# Side-chain preferences of a minibinder against L-2-amino-thiazoline-4-carboxylic acid hydrolase

The target is L-2-amino-thiazoline-4-carboxylic acid hydrolase from Candidatus Schekmanbacteria, or possibly one domain of it.

Target sequence: MDQMKGKEIPVEKQREILVERNALKFTELHMALTQAFGEKEGARIYEEVYELRFKKGSSQAQGRKLEDIIKAELSIFPALGWKLWAEKKVEDGEEVWYEHLEHCPYWTATKKHNLPAPCKILCDMDSRFGEKYKLGLWKLMKHMPSGDSECCFRITPFK

The site is helical and runs from Lys25 to Lys56. Its nonpolar residues, including Phe26, Leu29, Leu33, Phe37, Ile45, Val49 and Leu52, lie among charged ones such as Glu41, Glu48 and Arg53.

The starting design is a 63-residue minibinder: VNRENIRPEDIPALKAIAPIASFLGMSDADREELEELAVKAGTTEEKRRTIRDFLRRKGDRFP

This is the structural model for those sequences.
């Protein structure tokens, strides 16, 4: 009996599959929890599960300057499917960053598969957990699911 | 898995385990433990509680 091997896939297609699969996990989890627990309790458990991952992912950012946190995002998020850039400004004598997300893998994947996007919930959790874990103050300014041409966060240092 | 403890109304709760495990990067051992505990739990509400309690008990140990 001969061996059977898995199909070899070009690196670019491997990236596309992995990016899409990772992005869909956020939507699939929300849908599964809603179905299992109802909308209210499902959303609460979704937040609990998301926080477990967020806390783990944020552990290396604790205590770092906001600029360094943003630079780390710029170095990693493109590999996860984002198209983003950031600009630093001074407003009323204080450091302010604007993070521009021209392409979001979560939004794109949910649209491609005709699924309900949990984008508002996700971005709200990112803002709240960013503050809770003392990374910074993310405020959502523009949101593609609401019809904007990009997503944009205004970010200020945690006090 | 003991299908004698699974009713149609239990299915959504049991089906939620795979997305949770995938999202959190659970080991096969942890996922199988959760599945076994949830199947053995009695009513649908008990299965739901089992899943929530497991996440809270082991939450800090996921990758």
């Amino acid at each position: 009996m001969d061996q059977m091997k898995g199909k070899e896939i070009p690196v670019e297609k491997q990236r596309e599959i992995l990016v899409e699969r990772n992005a869909l996990k956020f939507t699939e989890l929300h849908m599964a929890l809603t179905q299992a627990f109802g909308e209210k309790e499902g959303a609460r458990i979704y937040e609990e599960v998301y926080e477990l991952r967020f806390k783990k992912g944020s552990s290396q950012a604790q205590g770092r300057k906001l600029e360094d946190i943003i630079k780390a995002e710029l170095s990693i998020f493109p590999a996860l499917g984002w198209k983003l850039w950031a600009e630093k400004k001074v407003e009323d004598g204080e450091e302010v960053w604007y993070e521009h997300l021209e392409h979001c893998p979560y939004w794109t994947a949910t649209k491609k598969h005709n699924l309900p996007a949990p984008c508002k919930i996700l971005c709200d959790m990112d803002s709240r957990f960013g503050e809770k874990y003392k990374l910074g103050l993310w405020k959502l300014m523009k949101h593609m699911p609401s019809g904007d041409s990009e997503c944009c966060f205004r970010i200020t240092p945690f006090k | 898995v003991n299908r004698e403890n699974i009713r149609p109304e239990d299915i959504p709760a049991l089906k939620a385990i795979a997305p949770i495990a995938s999202f959190l990067g659970m080991s096969d051992a942890d996922r199988e433990e959760l599945e076994e505990l949830a199947v053995k739990a009695g009513t649908t509400e008990e299965k739901r509680r089992t899943i929530r309690d497991f996440l809270r008990r082991k939450g800090d140990r996921f990758p």

Its first helix lies along the site from Pro12 to Leu24, while arginines on its third helix reach the target's Phe37, Glu41 and Glu48. All structures and outcomes described here come from computation, not experiment. Each mutant carries one or two swaps in the binder and is compared with the current lead, initially the starting design.

## The binder's tail

F62Y is expected to hurt binding. In the current lead, the binder's Phe62 makes a backbone hydrogen bond to the target's Lys56, whereas tyrosine keeps no stable contact. The added hydroxyl leaves the backbone chemistry unchanged, so it may act indirectly, by altering how this loop settles.

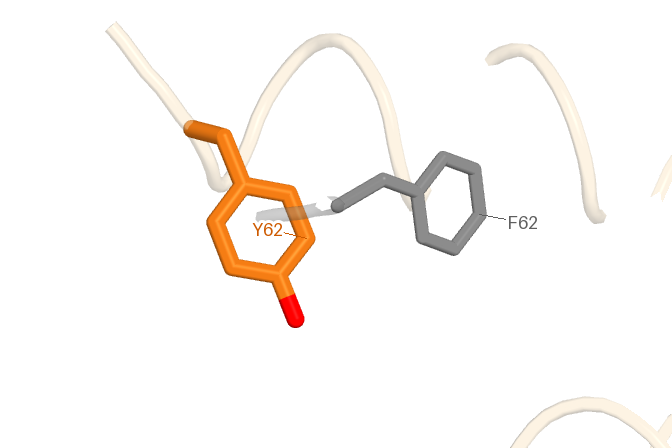
F62Y, with the old binder laid onto the new pose and no target residue near enough to draw; close-ups show old side chains in gray, new ones in orange and target residues in blue. The close-ups each come from a single predicted structure, whose polar contacts are dashed; the text follows the consensus of the predictions, so the two can differ.

## The first and third helices

Together, I20W and R48M are expected to hurt severely. The binder's Ile20 ordinarily rests against the target's Leu29 and Leu33, while its Arg48 lies on Phe37 and hydrogen-bonds to the backbone of Ala36. The mutant has no reliably predicted placement. Tryptophan adds bulk and methionine cannot donate that hydrogen bond, but the pair does not reveal which matters.

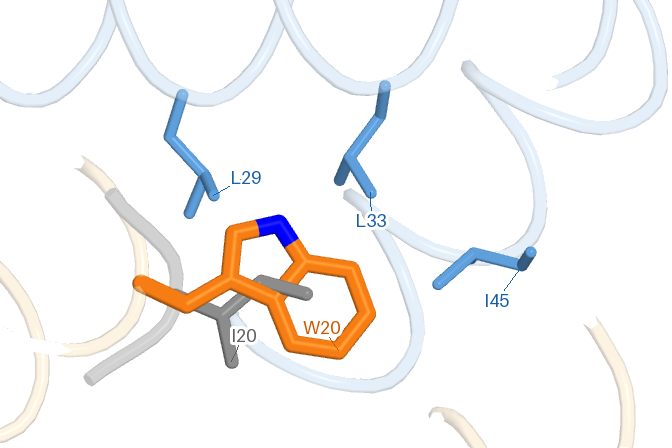
I20W beside the target's Leu29, Leu33 and Ile45.

The next mutant combines L24I with L55W and is also expected to hurt badly. The binder's Leu24 sits against the target's Val49 and Leu52, but isoleucine only grazes Val49. Tryptophan at binder position 55 engages Ile45, Val49 and Leu52, where leucine made only glancing contact. Meanwhile the binder's Ile20 loses Leu29, suggesting that the new packing comes at the expense of the first helix.

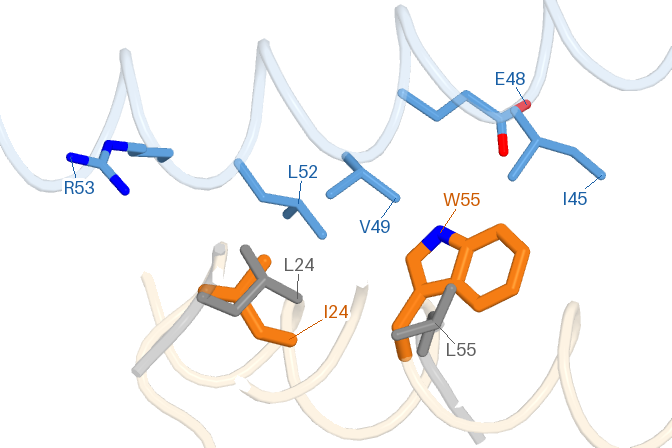
L55W and L24I with the target's Ile45, Glu48, Val49, Leu52 and Arg53.

A13D is expected to hurt considerably. The binder's Ala13 just brushes the target's Ala36, and aspartate brushes both Ala36 and Phe37. The binder's Arg48 loses its hydrogen bond to Ala36, although Arg48 and Arg52 gain packing against the target's Glu41 and Glu48, respectively. A larger, charged group probably fits poorly beside this nonpolar patch.

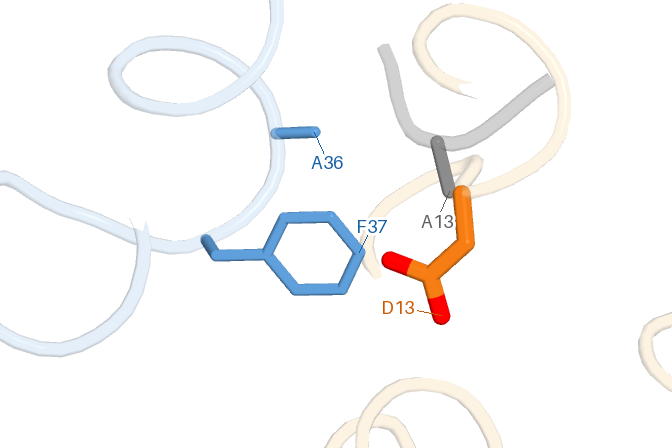
A13D next to the target's Ala36 and Phe37.

## The central nonpolar surface

With I20S, the expected harm is large. Serine replaces the hydrocarbon that covered the target's Leu29 and Leu33 with a short, polar group, and no dependable pose emerges. The likely cause is the loss of nonpolar packing at the middle of the interface.

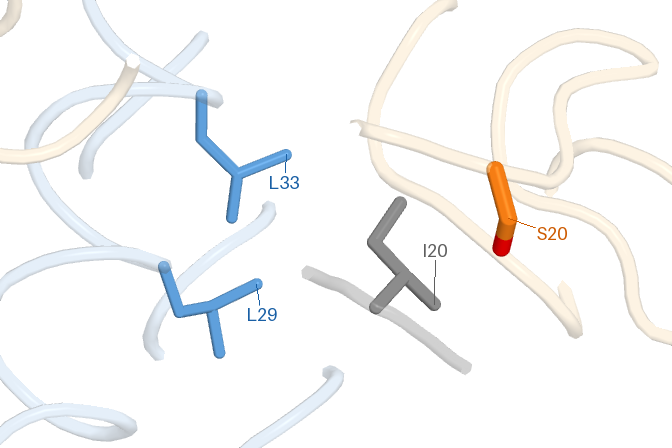
I20S, laid onto the earlier design's pose, with the target's Leu29 and Leu33.

Pairing F23W with F62T is expected to hurt greatly. The binder's Phe23 nestles among the target's Lys25, Phe26, Leu29, Val49, Tyr50 and Arg53, with a backbone hydrogen bond to Arg53. Tryptophan gives up both Tyr50 and that bond, and the binder's Pro19 and Leu24 lose their packing. Thr62 retains only a faint contact with the target's Lys56. Either swap could be responsible.

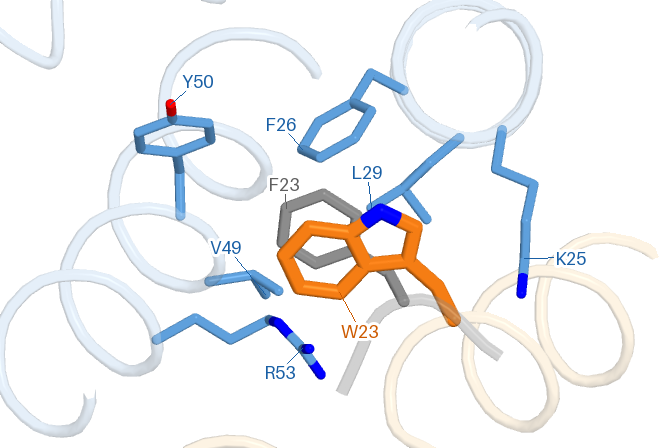
F23W among the target's Lys25, Phe26, Leu29, Val49, Tyr50 and Arg53.

L24F is expected to make little difference, and it is not kept. Phenylalanine only skims the target's Val49, where leucine engaged Val49 and Leu52. The binder's Ile20 also loses Leu33, and its Phe23 loses Tyr50 and the hydrogen bond to Arg53. The contacts do not explain why these losses cost so little.

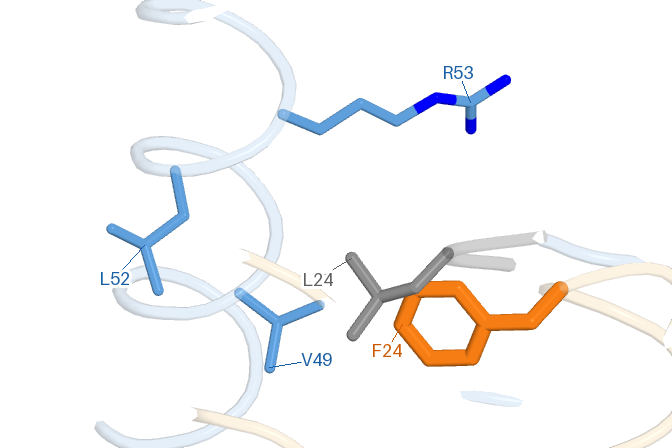
L24F near the target's Val49, Leu52 and Arg53.

On its own, I20W is expected to hurt sharply. The model again finds no convincing pose, so this swap would suffice to explain the earlier result with R48M, whose own effect remains unknown. Tryptophan is nonpolar but probably too large for the space beside the target's Leu29 and Leu33.

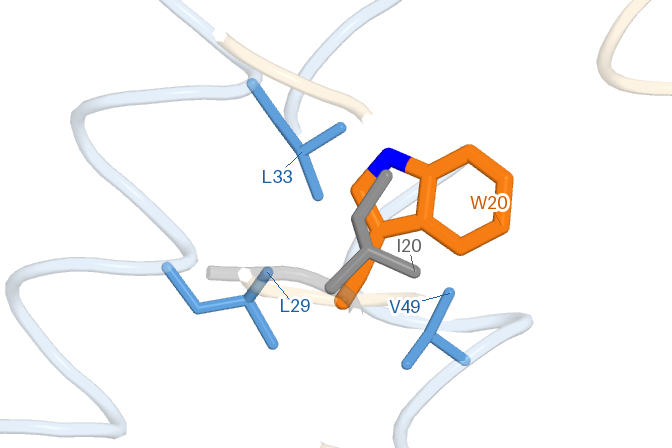
I20W with the target's Leu29, Leu33 and Val49.

I20G, too, is expected to hurt a great deal, and leaves the binder's position uncertain. Glycine has no side chain to offer the target's Leu29 and Leu33, and it tends to destabilize helices. Too little volume here appears as damaging as too much.

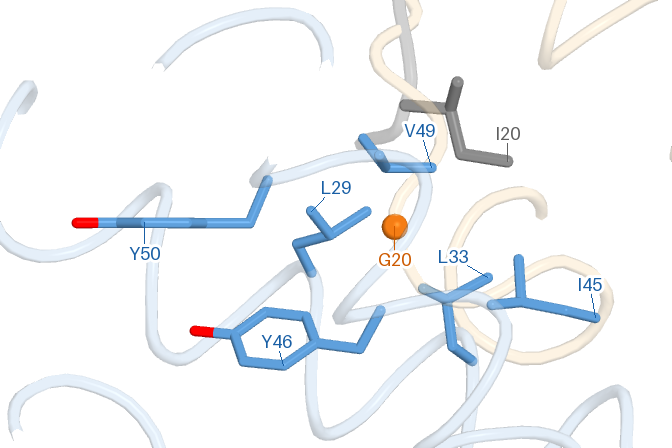
I20G, laid onto the earlier design's pose, with target residues including Leu29, Leu33 and Val49.

The mutant carrying F23Y and L24K is expected to hurt binding substantially. It cannot be placed on the target with confidence. It adds a hydroxyl to the ring that sat by the target's Phe26 and Tyr50, and a positive charge where leucine covered Val49 and Leu52. Burying either group could be costly, but their effects cannot be separated.

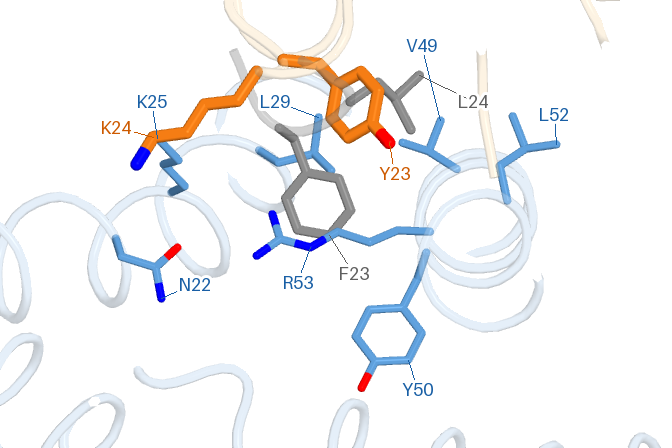
F23Y and L24K, laid onto the earlier design's pose, with target residues including Leu29, Val49, Tyr50, Leu52 and Arg53.

I20V is expected to hurt, though less than the preceding swaps at this position. Valine still reaches the target's Leu29 and Leu33, but the binder's Pro19 loses Leu29 and Ala32. Being branched and nonpolar, valine seemingly preserves the pose, while being one carbon short of isoleucine loosens the fit.

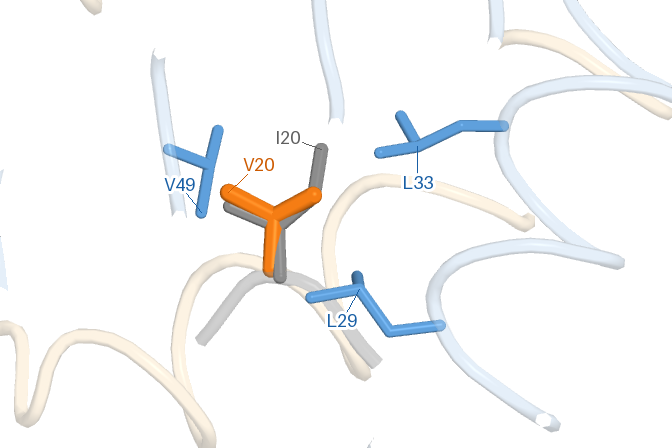
I20V against the target's Leu29, Leu33 and Val49.

Combining S22E and F23W is expected to hurt. Glutamate forms a salt bridge with the target's Lys25, which serine hardly reached, and the binder's Pro63 gains a backbone hydrogen bond to Lys56. However, Trp23 lacks phenylalanine's contact with Lys25 and its hydrogen bond to Arg53, and the binder's Ile20 loses Leu29. Both F23W mutants lose that bond, which suggests, without proving, that the larger ring disturbs the helix's seating.

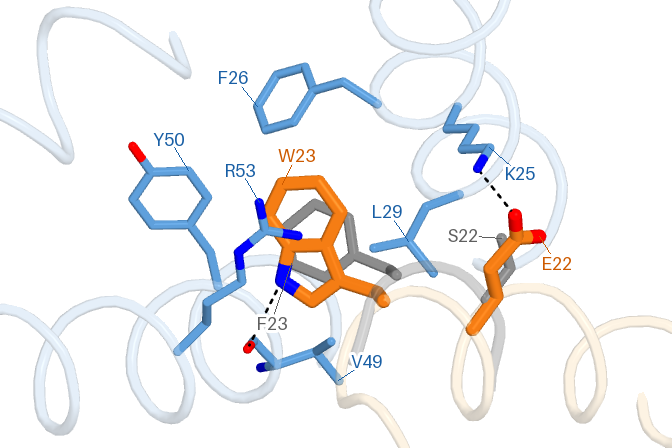
F23W and S22E with the target's Lys25, Phe26, Leu29, Val49, Tyr50 and Arg53.

## The amino-terminal loop and the helical face

N5L is expected to help greatly, and the mutant becomes the current lead. Neither asparagine nor leucine makes lasting contact with the target, yet the interface shifts. The binder's Ile20 exchanges Leu33 for Val49, its Thr44 gains Phe37, and its Pro19 loses Ala32. Its Arg48 packs against Glu41 and releases the hydrogen bond to Ala36. Leucine may improve packing within the binder, although the contacts offer no direct explanation.

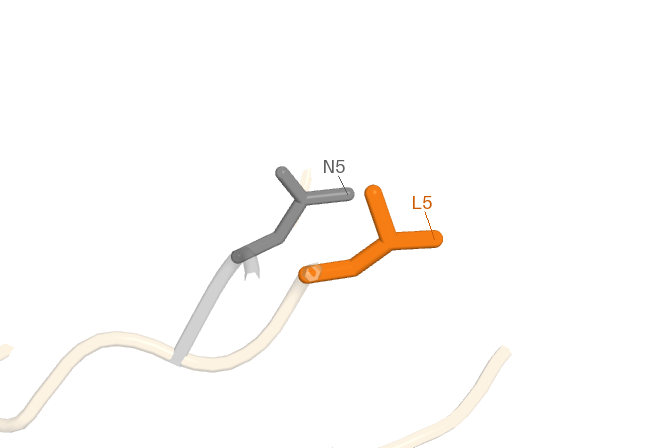
N5L, with no target residue close enough to be drawn.

In this new background, I20T is expected to hurt heavily. The contacts of isoleucine with the target's Leu29 and Val49 give way to an unresolved pose. Threonine resembles valine in shape but has a hydroxyl in place of a methyl. Although valine was tested before N5L, the contrast suggests that polarity matters here as well as size.

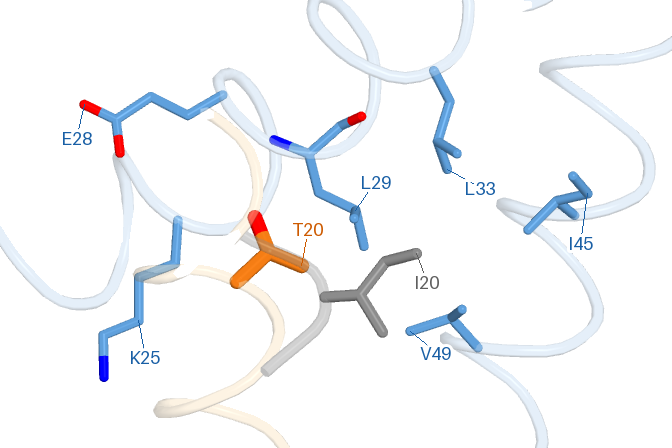
I20T, laid onto the earlier design's pose, with target residues including Leu29, Leu33 and Val49.

## The second helix and the rim of the site

R31E is expected neither to help nor to hurt appreciably, so the current lead stands. This position on the binder's second helix has no persistent target contact with either charge. The binder's Pro12, Ala13 and Pro19 pick up the target's Gln35, Phe37 and Ala32, respectively, without evident benefit.

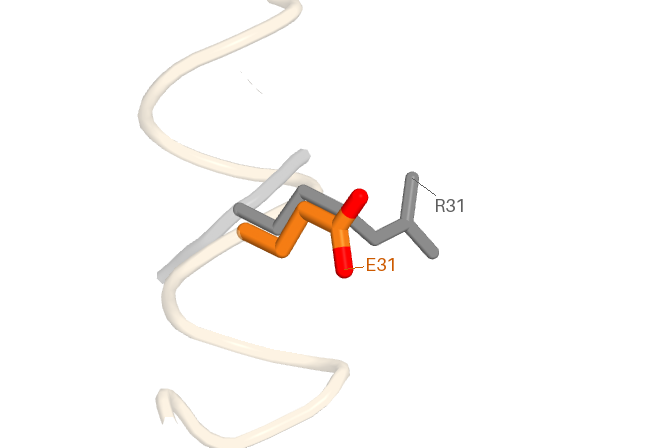
R31E, with no target residue near enough to appear.

P19A together with R31E is expected to help, and both swaps pass into the current lead. Alanine touches the target's Leu29 just as proline did, and Glu31 remains away from the target. Since R31E alone was neutral, P19A is the likelier contributor. Proline lacks the backbone amide hydrogen that helices use, so replacing it may steady the first helix.

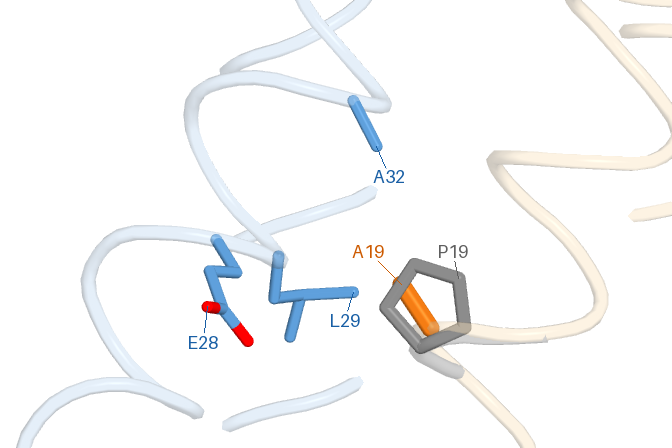
P19A beside the target's Glu28, Leu29 and Ala32.

The pair A13L and A16I is expected to hurt markedly. Ile16 adds the target's Leu33 to alanine's contact with Ala32, and the binder's Leu24 gains Arg53, but Leu13 merely grazes Phe37. The binder's Pro12 loses Ala36, and its Ala19 and Ile20 both lose Leu29. One or both larger side chains may prop the helix away from the target.

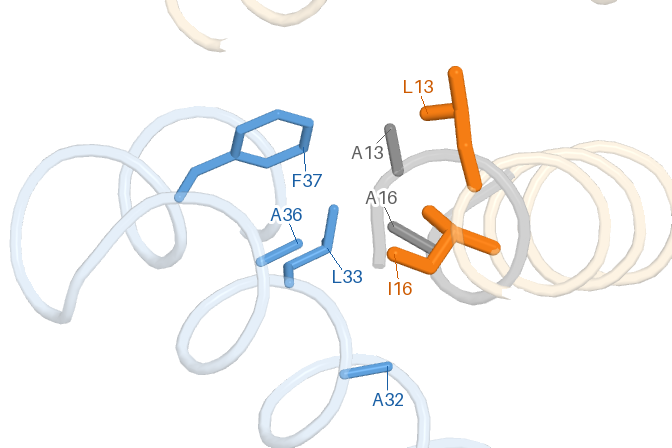
A16I and A13L with the target's Ala32, Leu33, Ala36 and Phe37.

For A19V, no real change is expected, and the current lead keeps alanine. Valine retains the target's Leu29 and adds Ala32. Its matching alanine fits the idea that removing proline matters more here than enlarging the contact.

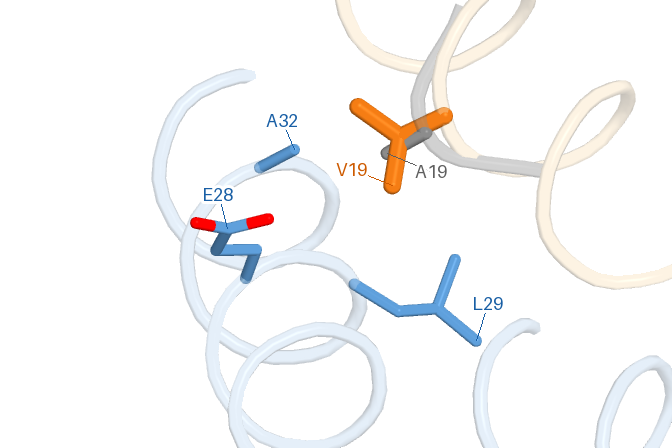
A19V beside the target's Glu28, Leu29 and Ala32.

## What the target wants from a binder

The best design overall carries N5L, P19A and R31E. It has a confidently modelled interface and is predicted to bind far better than the starting design.

Final sequence: VNRELIRPEDIPALKAIAAIASFLGMSDADEEELEELAVKAGTTEEKRRTIRDFLRRKGDRFP

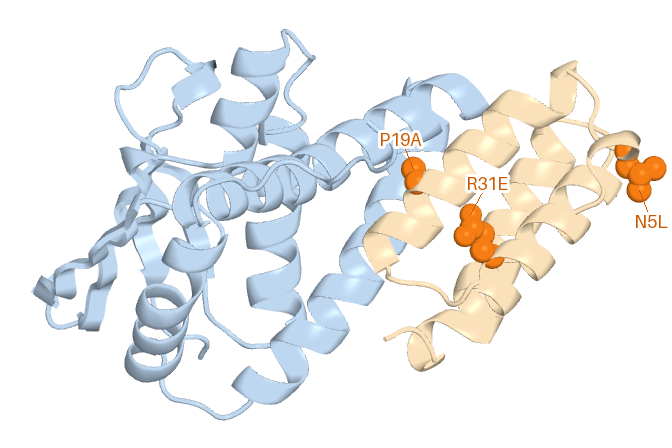
The whole final complex, with the target in pale blue, the binder in pale orange and side chains that differ from the start as orange spheres.

The predictions favor a closely fitted, nonpolar first helix. Binder position 20 is best served by isoleucine, against the target's Leu29 and Val49; smaller, polar and much bulkier residues all fare worse. Phenylalanine is favored at position 23, between the target's Phe26, Tyr50 and Arg53, although its alternatives were tested only in pairs. Position 24, over Val49 and Leu52, accepts leucine or phenylalanine. Alanine suits positions 13 and 16, and alanine or valine appears preferable to proline at 19. Away from the target, leucine is favored at position 5.

The rest of the modelled interface is less thoroughly tested. The binder's Thr44, Arg48 and Ile51 surround the target's Phe37, and its Leu55 and Phe62 cover Leu52. Its Arg48 forms a salt bridge with Glu41, its Arg52 and Arg56 with Glu48, and its Asp60 with Lys55. Phenylalanine is preferred over tyrosine at position 62, where the backbone bonds to the target's Lys56.

The predictions argue against placing polar groups in the nonpolar center, putting aspartate beside the target's Ala36 and Phe37, or adding bulk that gains a local contact while drawing the first helix off Leu29.